# Side-chain replacements in a minibinder against acyl-CoA hydrolase

Target, acyl-CoA hydrolase: MTDTHVKTPFSSDTEPSGDLCIRTLAMPADTNANGDIFGGWLLSQMDVGGGVFASKVAKSRTVTVAIEAMNFRKAVYVGDLVSVYANLVRVGRTSLTVHLEAWALRRREADPFLVTDGNFTYVSIDDHGRPQSITPTDTPIAT

Starting binder: SPDFTLDVDLDIDFGDDGSYSASFRMTPRLAPGDTDPDAKARAYRFAQRALRMVIHFLTHEVTSEEAFRRFLRRLRRFIRRAE

Here is the predicted structure of the unmutated complex.
């Protein structure tokens, strides 16, 4: 119970929520000097996975402009299968907010566990990097 | 003065056993009333560069509280410079 993060009630601590964006096996090359996979690599995976999801929703190129409420409290080890899930939280005129959850399945264990989650805000951009309007989407809003 | 600012909160708690945990928030702010799309594009590129700096630090350089303090000074200098 020490890793509780402010989320929608009753859904996030026991099973993943949202669409799978990326699934990656943590490898020795991904470790820091202590042999841990923590923080930076995981943040990069979440950003890439969320970016693919956001670009599909916006039907455009997108860029990450804000990240809120991320806490990295659990280690990921080599051999863990990391899965990033996305839920669409909000769509504005040029921006969208995606809730990303990173879950790990440790070798020989039956149940995955939540490593971290956070809200990433993306902006739809044109070829010049300027914000542009997002076409309405039928992707469901999760919260 | 810059046409935007970038609010970044990075906090790292170093455990007694050499472990650490981190929390992270990043939010760009444009000047009040600024609707210039080119200013927004510059702000967004700047935010992406800051995000890459944080990812790199957390991936490769976070080893101690002293390393963290040095990184924070570097990050603050970068943020104060408008691109």
């Amino acid at each position: 119970m020490t890793d509780t993060h402010v989320k929608t009630p009753f859904s996030s601590d026991t099973e993943p929520s949202g669409d799978l964006c990326i699934r990656t096996l943590a490898m020795p090359a991904d470790t820091n000097a202590n042999g841990d996979i923590f923080g930076g690599w995981l943040l990069s995976q979440m950003d890439v996975g969320g970016g693919v999801f956001a670009s599909k929703v916006a039907k455009s190129r997108t860029v990450t402009v804000a990240i809120e409420a991320m806490n990295f409290r659990k280690a990921v080890y080599v051999g863990d299968l990391v899965s990033v899930y996305a839920n669409l939280v909000r769509v504005g005129r040029t921006s969208l907010t995606v809730h990303l959850e990173a879950w790990a399945l440790r070798r020989r264990e039956a149940d995955p566990f939540l490593v971290t989650d956070g809200n990433f805000t993306y902006v739809s951009i044109d070829d010049h990097g300027r914000p542009q309007s997002i076409t309405p989407t039928d992707t469901p809003i999760a919260t | 003065s810059p046409d935007f600012t970038l609010d970044v909160d990075l906090d790292i708690d170093f455990g007694d056993d050499g472990s650490y945990s981190a929390s992270f928030r990043m939010t760009p702010r444009l000047a009040p009333g600024d609707t210039d799309p080119d200013a927004k594009a510059r702000a967004y590129r700047f935010a992406q560069r800051a995000l890459r700096m944080v990812i790199h630090f957390l991936t490769h350089e976070v080893t101690s509280e002293e390393a963290f303090r040095r990184f924070l000074r570097r990050l603050r200098r970068f943020i104060r410079r408008a691109e």

All structures and binding effects described here were computed and would need to be confirmed by experiment.

## Round 1: Ala22Glu/Phe24His

Ala22Glu/Phe24His was predicted to cause a large loss in affinity relative to the starting design. Both positions lay in the binder's second strand, where Ala22 and Phe24 had formed backbone hydrogen bonds with target Phe72 and Met70, respectively, and the Phe24 ring had rested against target Leu43 and Ile67. The variant could not be placed reliably on the target. Polar side chains may have suited this hydrophobic surface poorly, but their effects were not separated here, and neither was kept.

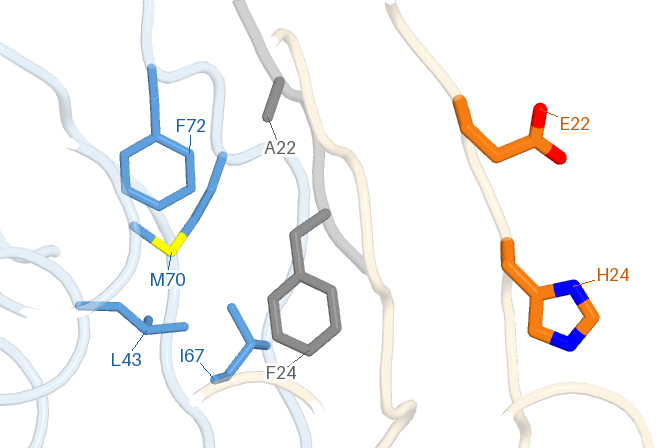
Ala22Glu/Phe24His laid onto the starting pose near target Leu43, Ile67, Met70 and Phe72, with old side chains gray, new ones orange and target residues blue. Here and below, any dashes link polar atoms that lie close in one sampled model; the text follows the consensus of the predictions, so the two can differ.

## Round 2: Thr27Ala

With Thr27Ala in place, the binder was predicted to bind better. Threonine and alanine at this second-strand position both only grazed target Val65 and Ala66, so direct contacts did not explain the gain. Nearby, binder Arg25 came to lie against target Glu68, which suggested an indirect effect. This variant became the best design so far.

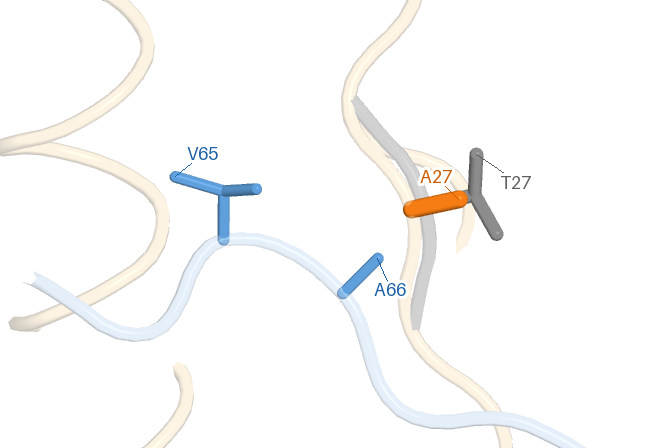
Thr27Ala beside target Val65 and Ala66.

## Round 3: Ala22Ser/Thr59Leu

In the Ala22Ser/Thr59Leu variant, modelled binding was weaker than in the best design so far. Binder Ser22 retained the backbone hydrogen bond with target Phe72. In the binder's first helix, Thr59 had touched target Gly40 and hydrogen-bonded to the backbone of target Trp41, whereas leucine touched both without that bond. Binder Ser21 and Ala41 also lost contact with target Arg73 and Gly129, respectively. Removal of the threonine hydroxyl was a plausible cause, although it was not tested alone. The pair was dropped.

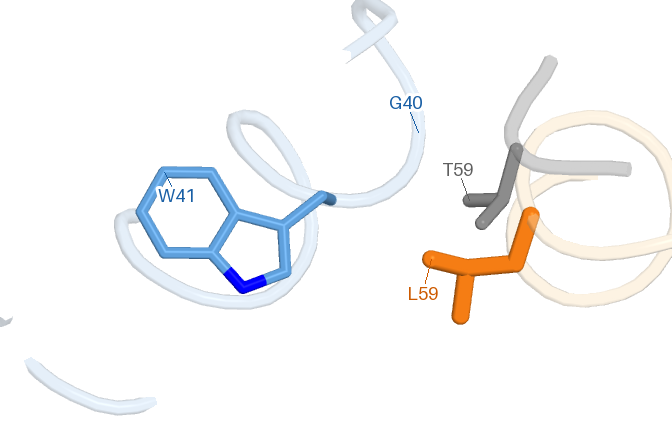
Thr59Leu beside target Gly40 and Trp41.

## Round 4: Arg25Pro

After Arg25Pro, the binder was expected to engage the target far less readily. Arginine had lain against target Glu68, while proline only brushed target Ile67 and Glu68, and binder Ser21 parted from target Arg73. Proline restricts the backbone and lacks an amide hydrogen, so it may also have strained the strand that paired with the target. Arginine was retained.

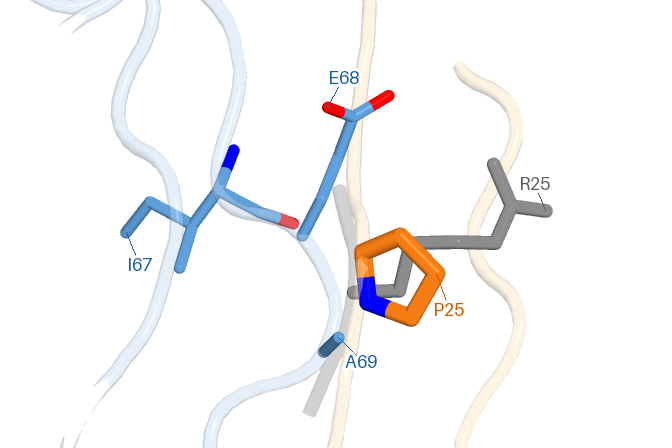
Arg25Pro near target Ile67, Glu68 and Ala69.

## Round 5: Tyr44Glu

Carrying Tyr44Glu, the binder was predicted to bind far worse than the best design so far. The tyrosine had reached from the first helix onto target Val65, Val123 and Pro131. Glutamate still met the valines, but target Pro131 was now met by binder Ala41 instead. Binder Pro28 and Pro37 lost contact with target Val65 and Arg130, respectively. Exchanging a broad ring for a charge on this nonpolar patch was probably costly, and tyrosine was kept.

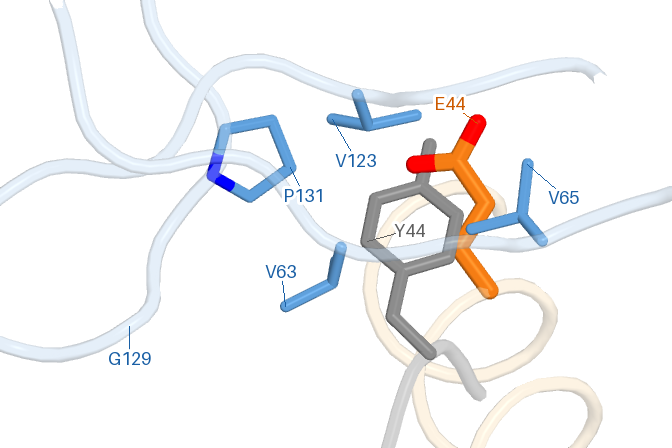
Tyr44Glu among target Val63, Val65, Val123, Gly129 and Pro131.

## Round 6: Phe24Tyr

For Phe24Tyr, computed binding was weaker than that of the best design so far. Tyrosine preserved the strand's backbone bond with target Met70 and the contact with target Ile67, but no longer met target Leu43. The added hydroxyl may have been too polar or bulky for this site, and the replacement was discarded.

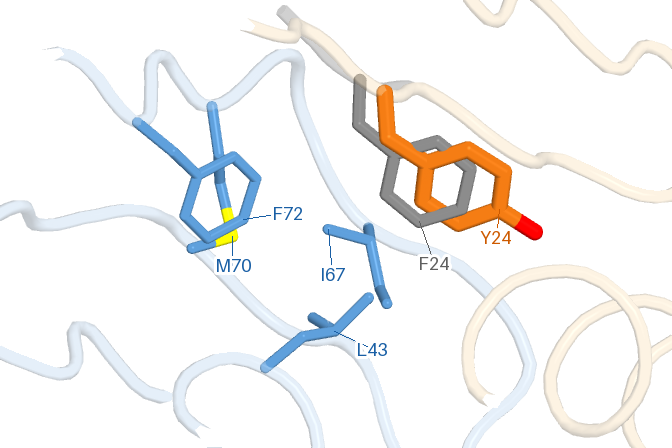
Phe24Tyr with target Leu43, Ile67, Met70 and Phe72.

## Round 7: Ser23Asp/Met26Leu

Ser23Asp/Met26Leu made no real difference to predicted affinity. In the binder's second strand, Ser23 had skimmed target Met70 and Asn71, whereas aspartate formed a salt bridge with target Arg73, which also gained a hydrogen bond to the backbone of binder Ala22. Binder Leu26 kept methionine's backbone bond with target Ile67. The new polar contacts may only have repaid the cost of displacing water. Neither replacement was carried forward.

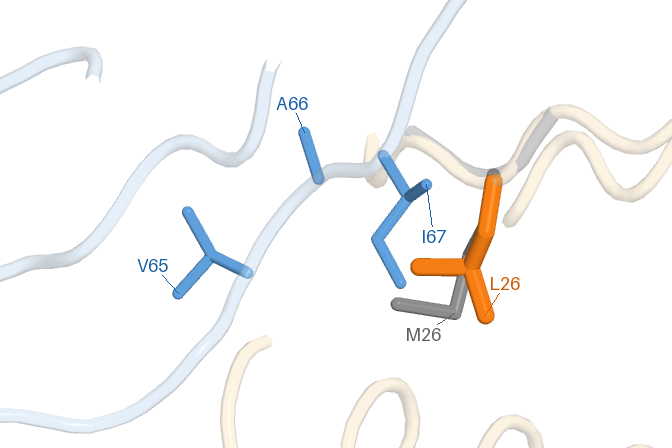
Met26Leu alongside target Val65, Ala66 and Ile67.

## Round 8: Ala27Val

With Ala27Val in place, the binder was expected to bind about equally well. Valine reached target Glu68, where alanine had only grazed target Val65 and Ala66, and binder Ala41 lost contact with target Gly129. Because valine resembles threonine in shape, the earlier disadvantage of threonine may have reflected its hydroxyl more than its branching. Alanine stayed.

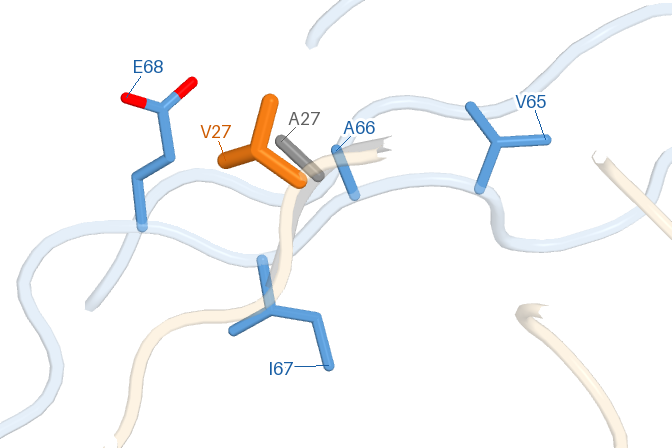
Ala27Val near target Val65, Ala66, Ile67 and Glu68.

## Round 9: Ser21Val/Arg49Glu

In the Ser21Val/Arg49Glu variant, modelled binding was about as strong as in the best design so far. Valine in the second strand lay against target Arg73, as serine had. Position 49 in the binder's first helix made no lasting contact with the target with either charge, which was consistent with the neutral result. The pair was not adopted.

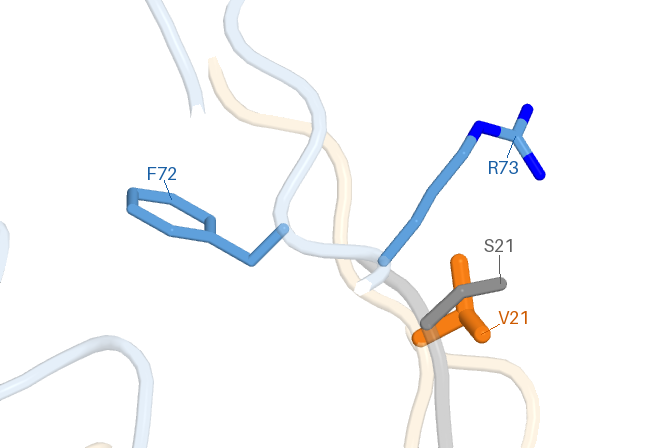
Ser21Val beside target Phe72 and Arg73.

## Round 10: Lys40Gln

After Lys40Gln, the binder was predicted to bind much as before. Glutamine removed a positive charge on the first helix that had sat close to target Arg93, and it preserved the contact with target Pro131. Binder Ala41 no longer met target Gly129. Any relief of repulsion was apparently small or offset, and lysine remained.

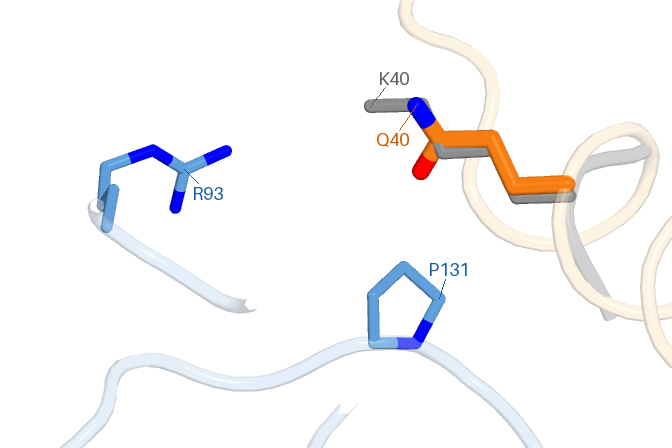
Lys40Gln near target Arg93 and Pro131.

## Round 11: Phe24His

Carrying Phe24His, the binder was computed to bind far worse than the best design so far. The backbone bond with target Met70 survived, but the side-chain contacts with target Leu43 and Ile67 were lost. Together with the tyrosine result, this suggested that the site needed a nonpolar ring. Histidine could therefore have accounted for much of the loss in round 1, although the effect of Ala22Glu remained unknown. Phenylalanine was retained.

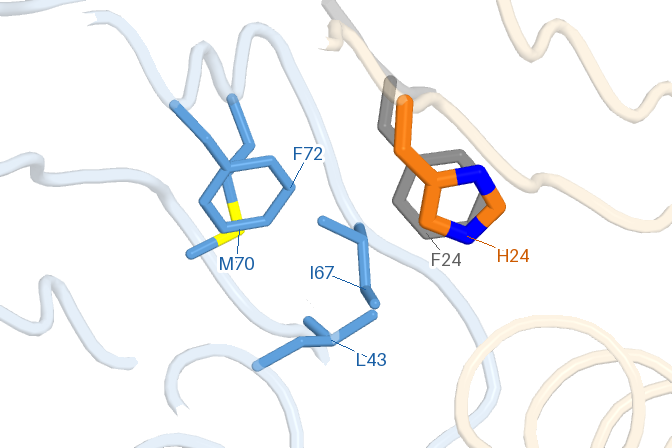
Phe24His with target Leu43, Ile67, Met70 and Phe72.

## Round 12: Asp34Leu

For Asp34Leu, predicted binding was stronger than that of the best design so far. The replacement removed a negative charge from a binder loop, but neither side chain was in sustained contact with the target, so the contacts offered no explanation. The variant, which also carried Thr27Ala, became the best design so far.

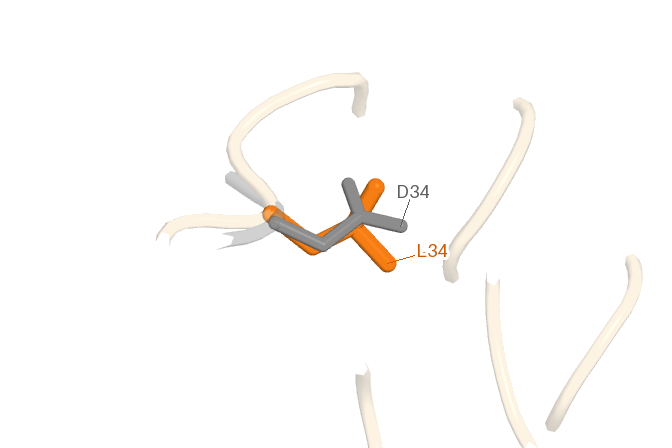
Asp34Leu, with no target residue close enough to be drawn.

## Round 13: Asp38Trp

Asp38Trp left predicted affinity essentially unchanged. Aspartate in the first helix had formed a salt bridge with target Arg130, whereas tryptophan lay against target His128 and Arg130. Binder Ala47 also met target Val65. The added packing may have balanced the lost charge pair, and the replacement was not kept.

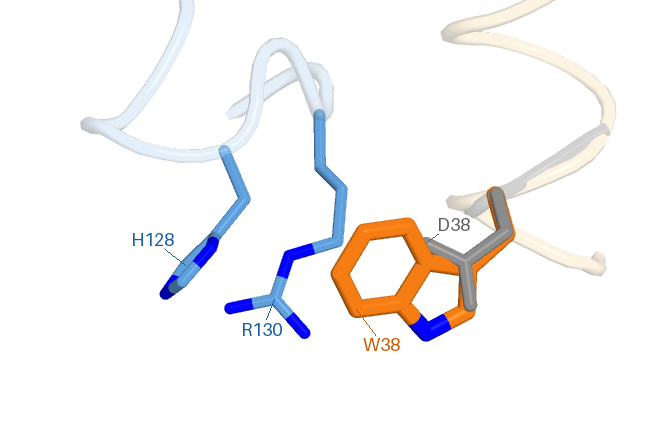
Asp38Trp beside target His128 and Arg130.

## Round 14: Ser23Met/Val62Phe

With Ser23Met/Val62Phe in place, the binder was expected to bind about the same. Methionine exchanged serine's glancing contacts with target Met70 and Asn71 for packing against target Ala69. In a binder loop, Phe62 rested on target Phe38, as valine had. Binder Arg25 and Pro28 also reached target Ala69 and Ala66, respectively. The extra contacts brought no evident benefit, and the pair was set aside.

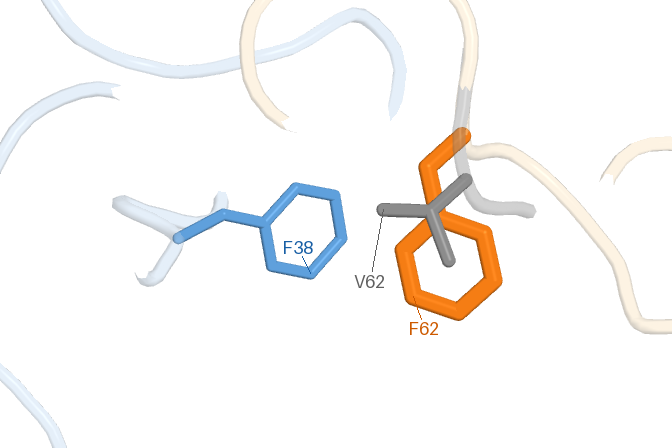
Val62Phe beside target Phe38.

## Round 15: Ala22Leu

In the Ala22Leu variant, modelled binding was on par with the best design so far. Leucine kept alanine's backbone bond and packing with target Phe72 and extended to target Gly39. Binder Ile12 gained contact with target Phe38, while binder Ser21 lost contact with target Arg73. The site appeared to tolerate a larger nonpolar side chain without rewarding it, and alanine remained.

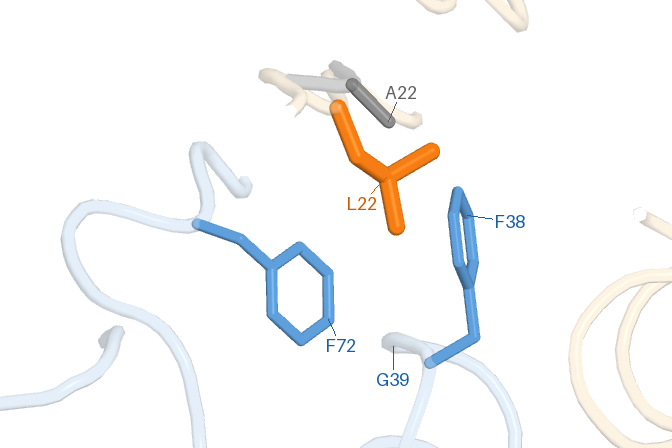
Ala22Leu near target Phe38, Gly39 and Phe72.

## Round 16: Tyr20Met/Pro28Leu

After Tyr20Met/Pro28Leu, the binder was predicted to engage the target more readily. In the second strand, methionine lay against target Phe38, as tyrosine had. Leucine kept proline's contact with target Val65 and added a backbone hydrogen bond to it, while binder Tyr44 gained contacts with target Val63 and Ile125. The amide hydrogen that proline lacked plausibly extended the strand pairing, but neither replacement was tested alone. Both were kept.

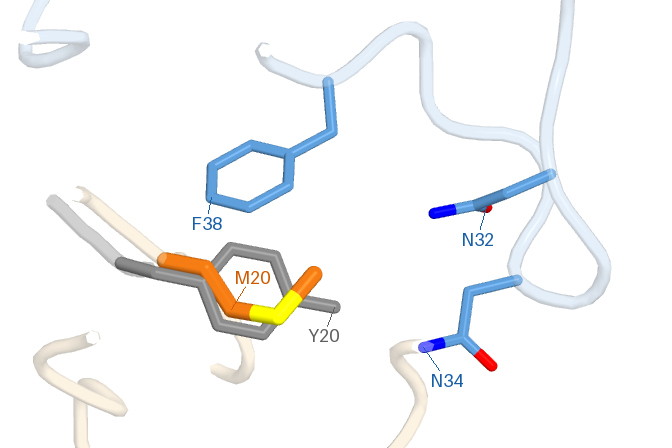
Tyr20Met near target Asn32, Asn34 and Phe38.

## The resulting design

The best design overall carried Tyr20Met/Thr27Ala/Pro28Leu/Asp34Leu. It had a confidently modelled interface and was predicted to bind far better than the starting design.

Final binder: SPDFTLDVDLDIDFGDDGSMSASFRMALRLAPGLTDPDAKARAYRFAQRALRMVIHFLTHEVTSEEAFRRFLRRLRRFIRRAE

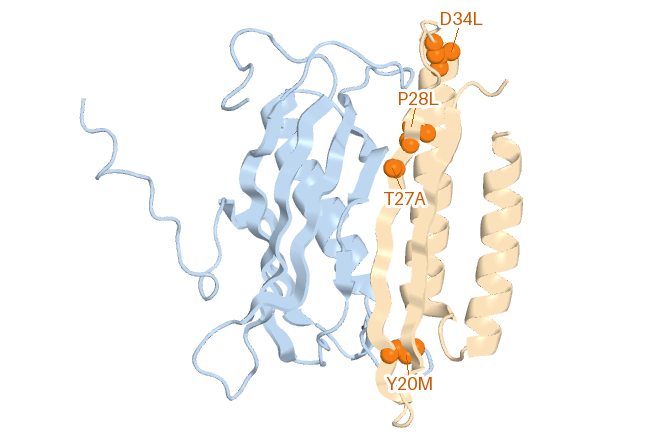
The final complex, with the target pale blue, the binder pale orange and side chains that differ from the start as orange spheres.

The predictions favored a binder strand paired through the backbone of positions 22, 24, 26 and 28 with target Phe72, Met70, Ile67 and Val65, respectively. The clearest side-chain preferences were for a nonpolar ring at binder position 24, against target Leu43 and Ile67, and for tyrosine over glutamate at binder position 44, on the target's valine-rich patch. Paired replacements more tentatively supported binder Thr59, which bonded to the target backbone, and binder Met20 with Leu28. Alanine or valine was favored at binder position 27, as was leucine at 34, although the contacts did not establish why.

The changes to avoid in the binder were proline within the pairing strand, polar rings at position 24 and a negative charge at position 44. Variants that added a salt bridge to target Arg73, or bulkier side chains at binder positions 22, 23, 38 and 62, brought no predicted advantage.